User: The target is an acyl carrier protein from Streptomyces.

Target sequence: MSHDLVKDLVVRTAADVLGVRPEDVAQAGDLTEFSTYTSFRALDIVESLEQHLGVEVDAPDLIPHNLRRIDALCRMFRPRAESGPAQMPKEPHGV

Starting nanobody, numbered sequentially: QVQLVESGGGLVQPGRSLRLSCAASGYTFVIIVMAWYRQAPGKQRELVASIDLDGDTRYADSVKGRFTISRDNGKNTVYLQMNSLKPEDTAVYYCNVPLTKYWGQGTQVTVSS

Backbone model:
């Protein structure tokens, strides 16, 4: 049995940022169903995923649809995680 | 190819106000967070304020209560209302889409007697 390591990381990261259980995140159709969800926390999820995977996302991908759905986050990060470990430093992320 | 264009900077006396604007173009989608940074001569660039699509805001402690960030729905434009300006606010102000390399050219704000 294979497992989806990117999905596991996305679910755990979103759960940690939103302050909810990973099981609830895995079952959610849209992260906006959690009362703690905001666009700032969505960006915190993306930033944490970039740091864990050592990659950066493209600015056009930073849209509400891509950030509030687990499947969309996975699509955003899975190809980048498979590209290898090369990373580029970014300017400060606004924290 | 995203372009960010700042405007509204100038020379003003202490205690006065300015309103900065940042317009984003080159996107077909709504940008979820926009931010203002500033950089004074010889200092590192620092976050001033940011705003998300829902209107939630974050501010640097040094500007809380004096600066207000706001957003125009439907224009991909963000504003920074700067009240009670101090000489310490003198800097080049940049807008940015957080987590990206897209920065505006900057607009100079000078607060001096």
């Amino acid at each position: 049995m294979s497992h989806d390591l990117v999905k596991d990381l996305v679910v755990r990261t979103a759960a940690d940022v939103l302050g909810v259980r990973p099981e609830d995140v895995a079952q959610a159709g849209d992260l906006t169903e959690f009362s703690t969800y905001t666009s700032f926390r969505a960006l915190d999820i993306v930033e944490s995923l970039e740091q864990h995977l050592g990659v950066e996302v493209d600015a056009p991908d930073l849209i509400p649809h891509n950030l509030r759905r687990i499947d969309a986050l996975c699509r955003m990060f899975r190809p980048r995680a498979e590209s290898g470990p090369a990373q580029m430093p970014k300017e400060p992320h606004g924290v | 190819q995203v372009q960010l264009v700042e405007s509204g900077g100038g020379l003003v006396q202490p205690g006065r106000s300015l309103r900065l604007s940042c317009a984003a173009s080159g996107y077909t989608f709504v940008i979820i967070v926009m931010a203002w940074y500033r950089q004074a001569p010889g200092k590192q660039r620092e976050l001033v304020a940011s705003i998300d699509l829902d209107g939630d805001t974050r501010y640097a402690d040094s500007v809380k209560g004096r600066f207000t960030i706001s957003r125009d729905n439907g224009k991909n434009t963000v504003y920074l209302q700067m009240n009670s300006l101090k000489p310490e606010d003198t800097a080049v102000y940049y807008c940015n889409v957080p987590l990206t390399k897209y920065w505006g050219q900057g607009t100079q704000v000078t607060v001096s007697s």

All structures and binding effects here are computed by a model, not measured. What does L99N do?

Model: Its predicted effect is negative. Leu99 in CDR3 rests against the target's helical residues Leu43, Val46 and Glu47, and with asparagine the model finds no reliable pose. In this setting, the polar side chain probably gives up hydrophobic contact without compensation. The starting design remains the template.

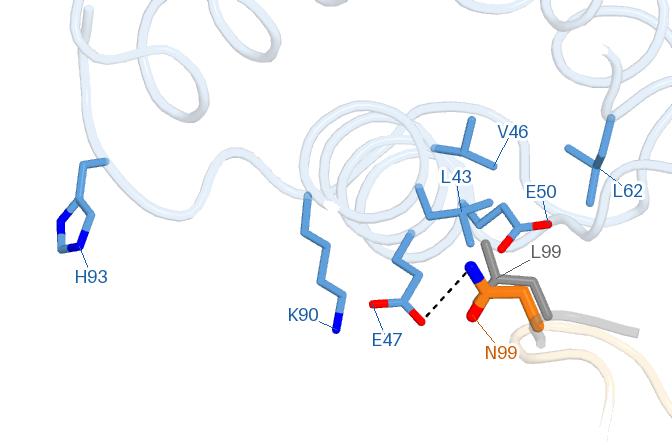
L99N near target Leu43, Val46 and Glu47, with the old side chain gray, the new one orange and target residues blue. Dashes in these pictures mark polar contacts in a single prediction; some don't hold up in repeat predictions, and the text doesn't count them.

User: What about F29W+D52L?

Model: This variant is predicted to bind more tightly and becomes the template. In CDR1, Phe29 touched target Ile63, whereas Trp29 has no consistent partner. In CDR2, Leu52 loses aspartate's hydrogen bond to the target's Ser39 backbone but still lies against Ser39 and Phe40. Binder Leu47 and Arg58 also reach target Val95. A nonpolar residue may suit the neighboring aromatic ring better, though neither mutation is tested alone.

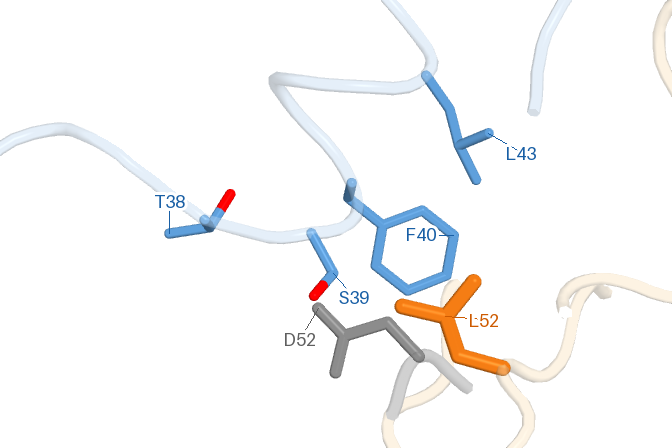
D52L beside target Ser39, Phe40 and Leu43.

User: How does R58G fare?

Model: It comes out far behind in the prediction. Arg58 in CDR2 lies against target Phe40, forms a salt bridge with Asp44 and hydrogen-bonds to the Val95 backbone. Glycine has no side chain to offer, which probably explains why no dependable pose emerges.

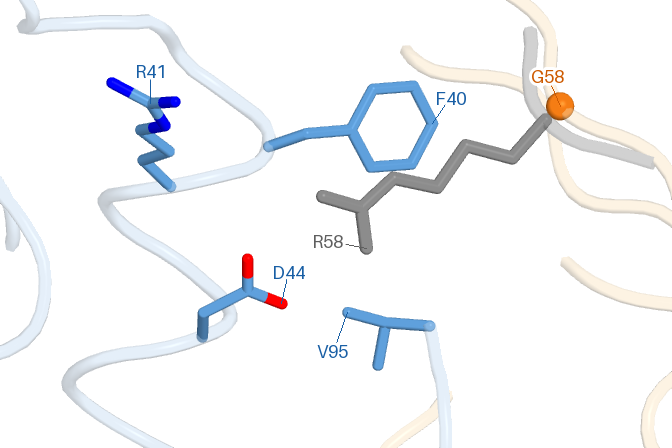
R58G laid onto the template's pose, near target Phe40, Asp44 and Val95.

User: And D54H?

Model: The nanobody is much less likely to bind, by the model. Asp54 in CDR2 only grazes target Ser39, yet histidine leaves the placement uncertain. So light a contact does not explain the loss, though added bulk or the missing charge may matter.

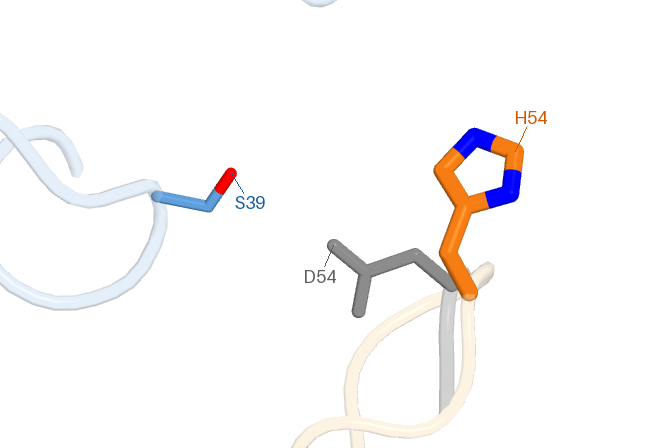
D54H laid onto the template's pose, near target Ser39.

User: What happens with L52M?

Model: It is superior by the score and is carried forward. Met52 keeps the contacts with target Ser39 and Phe40 and adds Leu43, suggesting that a longer, flexible nonpolar chain fits this helix better. Binder Asp54 gains a hydrogen bond to target Ser39. The contacts with target Val95 disappear, as does that between binder Leu99 and target Leu43.

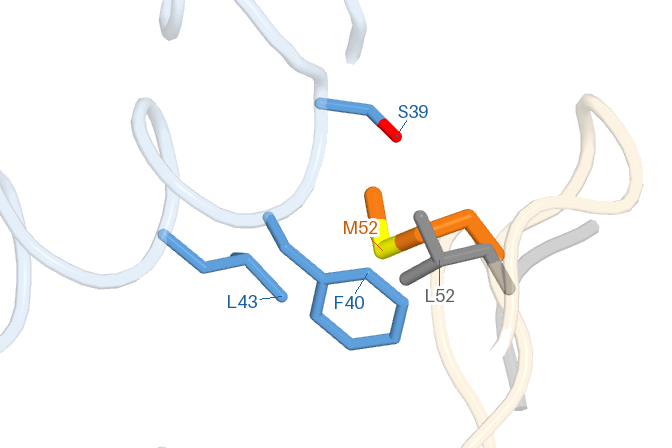
L52M beside target Ser39, Phe40 and Leu43.

User: What does V33L+S50L+L99V give?

Model: The predicted effect is strongly negative. In the template, Val33 touches target Leu43, Ser50 touches target Phe40, and Leu99 meets target Val46 and Glu47. The variant cannot be placed reliably. Enlarging two side chains may crowd the helix while shortening the third loosens packing, but their effects cannot be separated.

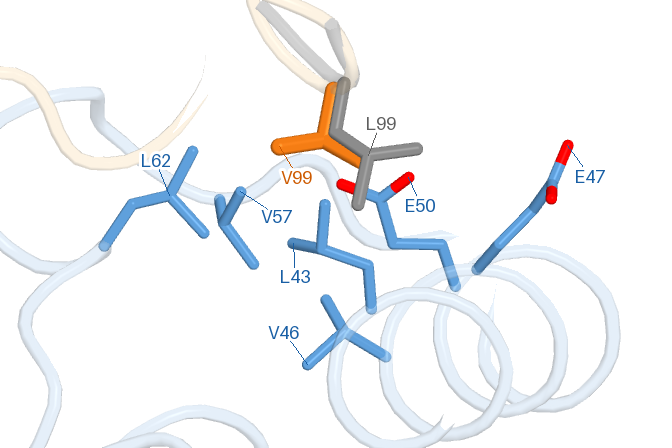
L99V laid onto the template's pose, near target Leu43, Val46 and Glu47.

User: How about I32Y?

Model: It is predicted to bind more weakly. Ile32 in CDR1 sits on the target's hydrophobic patch of Leu62, Ile63, Pro64 and Leu67. Tyrosine keeps these and adds Leu43, but binder Trp29 loses a contact it has by now made with target Ala59. The bulky ring may fit less well despite touching more.

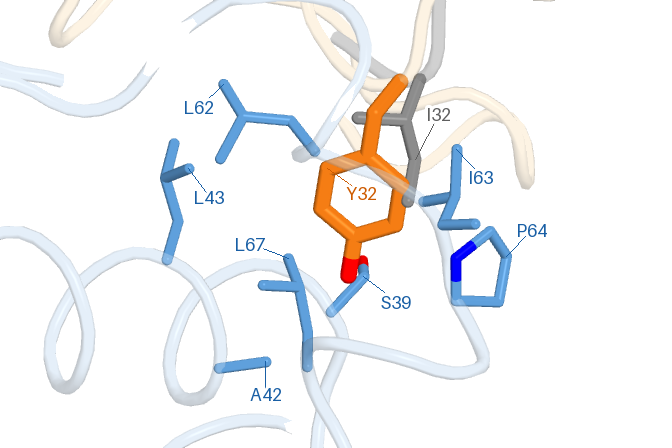
I32Y among target Leu43, Leu62, Ile63, Pro64 and Leu67.

User: What is the result of D56E+P98K+L99N?

Model: This variant comes out ahead in the prediction and becomes the template. The pose shifts. Binder Asp56 in CDR2 only lay against target Phe40, while the longer glutamate also hydrogen-bonds to Ser39 and the backbone of Ser39 and Phe40. In CDR3, Pro98 just brushed target Leu62, whereas Lys98 lies along target Leu43 and Leu62 and forms salt bridges with Glu47 and Glu50.

Asn99 trades leucine's contacts for hydrogen bonds to target Glu50 and the Val57 backbone, with packing nearby. L99N was unfavorable alone, so its effect appears to depend on its surroundings.

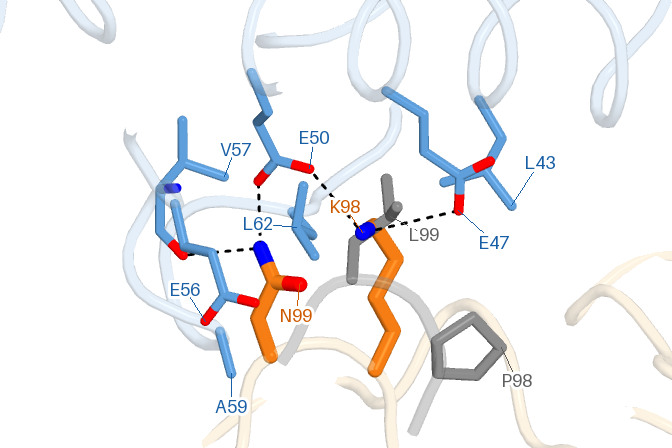
L99N and P98K near target Glu47, Glu50, Val57 and Leu62.

User: And M52L+T100E?

Model: The pair is far inferior by the score. Met52 contacted target Ser39, Phe40 and Leu43, while Thr100 in CDR3 hardly reached target Ala59. With both replaced, no convincing pose remains. Losing methionine's reach is a plausible cause, but this variant cannot establish that.

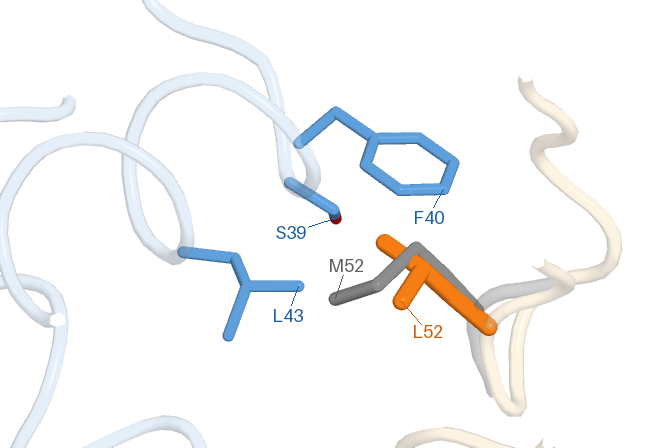
M52L beside target Ser39, Phe40 and Leu43.

User: What does I32Y do on the present template?

Model: Again the predicted effect is negative. Ile32 touches target Leu62, Ile63 and Pro64, and tyrosine exchanges Ile63 for Leu67. That swap explains little, but losses in two backgrounds suggest the patch prefers isoleucine's aliphatic shape.

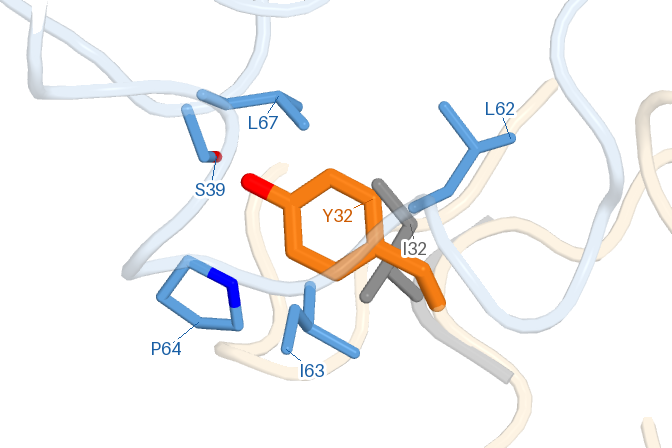
I32Y near target Leu62, Ile63, Pro64 and Leu67.

User: What about T100E alone?

Model: It makes the nanobody more likely to bind, by the model, and joins the template. Thr100 skimmed target Ala59, and Glu100 has no lasting contact, so the benefit seems indirect. In the shifted pose, binder Ile32, Val33 and Leu53 gain contacts with target Leu67, Phe40 and Pro64 respectively, while Asn99 loses its bond to target Glu50. This points to M52L, alone or in combination, as the problem in the earlier pair.

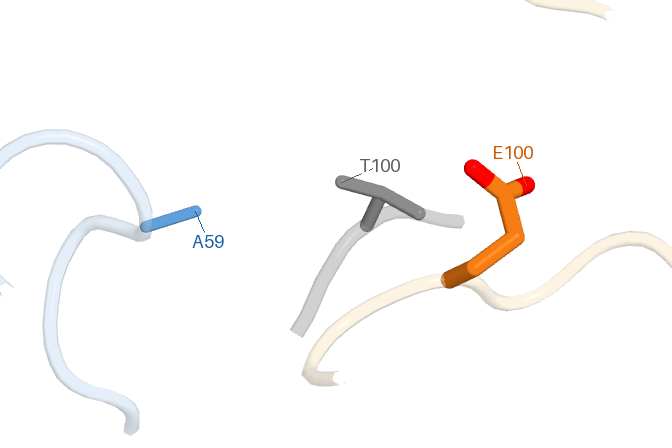
T100E near target Ala59.

User: How does D54A+V97I compare?

Model: It is predicted to bind much more weakly. Ala54 cannot make aspartate's hydrogen bond to target Ser39, and binder position 97 has no stable target contact with either side chain. The three packing contacts just gained also vanish. The missing hydrogen bond may be responsible, but Ile97 could also disturb CDR3.

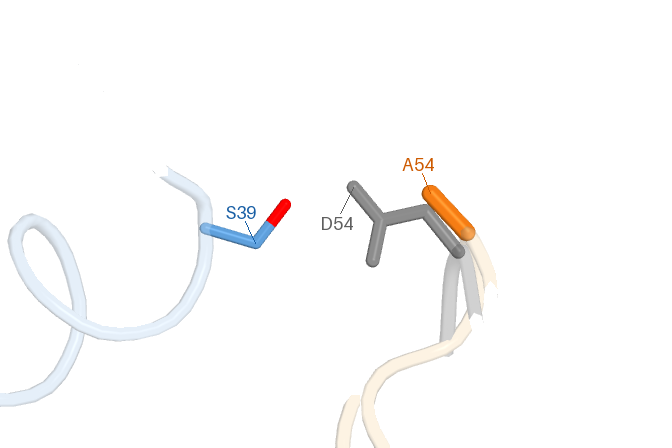
D54A beside target Ser39.

User: What happens with I32A?

Model: This variant falls far behind in the prediction. Ile32 nestles against target Leu62, Pro64 and Leu67, whereas alanine scarcely reaches the patch, and binder Val33 loses target Phe40. Together with the tyrosine results, this suggests that a medium-sized hydrophobic residue fits best.

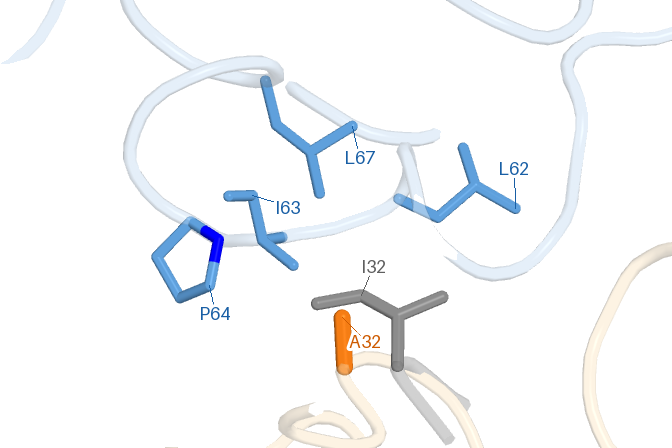
I32A near target Leu62, Ile63, Pro64 and Leu67.

User: And E56D+K98P?

Model: Reverting these two has a large negative predicted effect. The pose shifts, and binder Asp56 keeps only its packing against target Phe40, losing the hydrogen bonds to Thr38, Ser39 and the Phe40 backbone. Pro98 touches target Leu62 but loses Leu43 and both salt bridges. These polar contacts together probably account for much of the earlier triple mutation's gain.

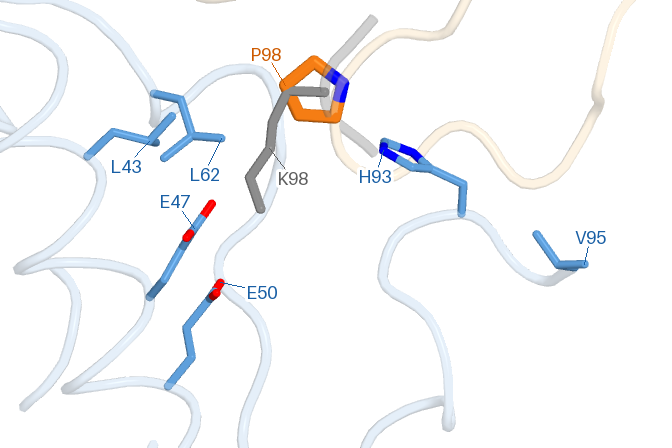
K98P near target Leu43, Glu47, Glu50 and Leu62.

User: What does N99Y do?

Model: It is about level by the score, so the template keeps Asn99. Asparagine touches target Glu56 and bonds to the Val57 backbone. In a shifted pose, tyrosine bonds to target Glu50 and spreads over Glu56, Val57, Ala59 and Leu62, while binder Ile32 loses target Leu67. The gains and losses may cancel.

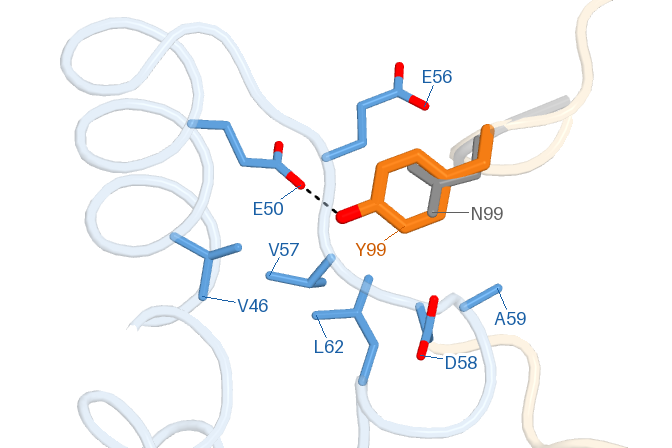
N99Y among target Glu50, Glu56, Val57, Ala59 and Leu62.

User: How does E56L fare?

Model: It is far less likely to bind, by the model. Leucine still touches target Phe40 but cannot make glutamate's hydrogen bonds to Thr38, Ser39 and the backbone of Ser39 and Phe40. Binder Val33 and Leu53 also lose contacts. The first turn of a helix exposes backbone NH groups, so a carboxylate that reaches them probably suits this site especially well.

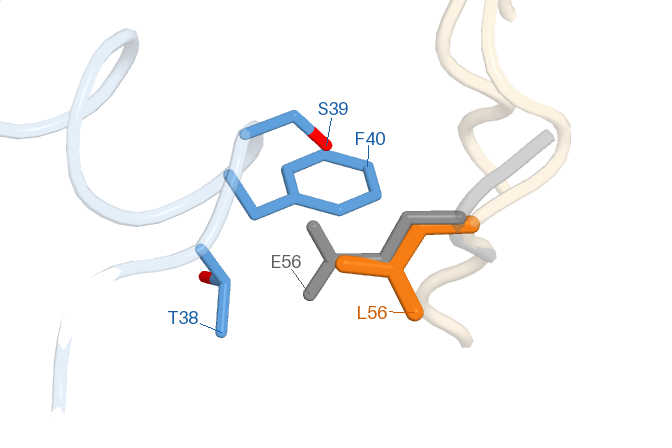
E56L beside target Thr38, Ser39 and Phe40.

User: Which design is best overall, and what does this target want from a binder?

Model: The best carries F29W+D52M+D56E+P98K+L99N+T100E. It is predicted to bind far more tightly than the start, with a confidently modelled interface.

Final sequence: QVQLVESGGGLVQPGRSLRLSCAASGYTWVIIVMAWYRQAPGKQRELVASIMLDGETRYADSVKGRFTISRDNGKNTVYLQMNSLKPEDTAVYYCNVKNEKYWGQGTQVTVSS

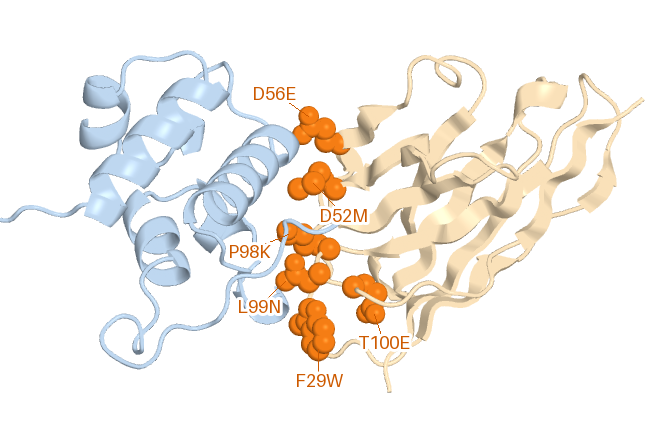
The final complex, with the target pale blue, the binder pale orange and side chains that differ from the start as orange spheres.

The predictions favor nonpolar packing flanked by polar anchors. Around target Phe40 and Leu43, they favor a flexible hydrophobic Met52 on the binder, alongside the compact Val33 and Ser50. Binder Glu56 and Asp54 supply hydrogen-bond acceptors around target Ser39. Long, positive side chains meet the helix's acidic residues, with binder Arg58 at target Asp44 and binder Lys98 at target Glu47 and Glu50. The target's Leu62, Pro64 and Leu67 patch favors a medium aliphatic residue such as the binder's Ile32.

On the binder, position 99 accepts asparagine or tyrosine in the final setting, and Glu100 seems to help indirectly. The predictions argue against alanine or tyrosine at 32, replacing Asp54 or Glu56, removing the long positive side chains, and, less certainly, enlarging positions 33 and 50.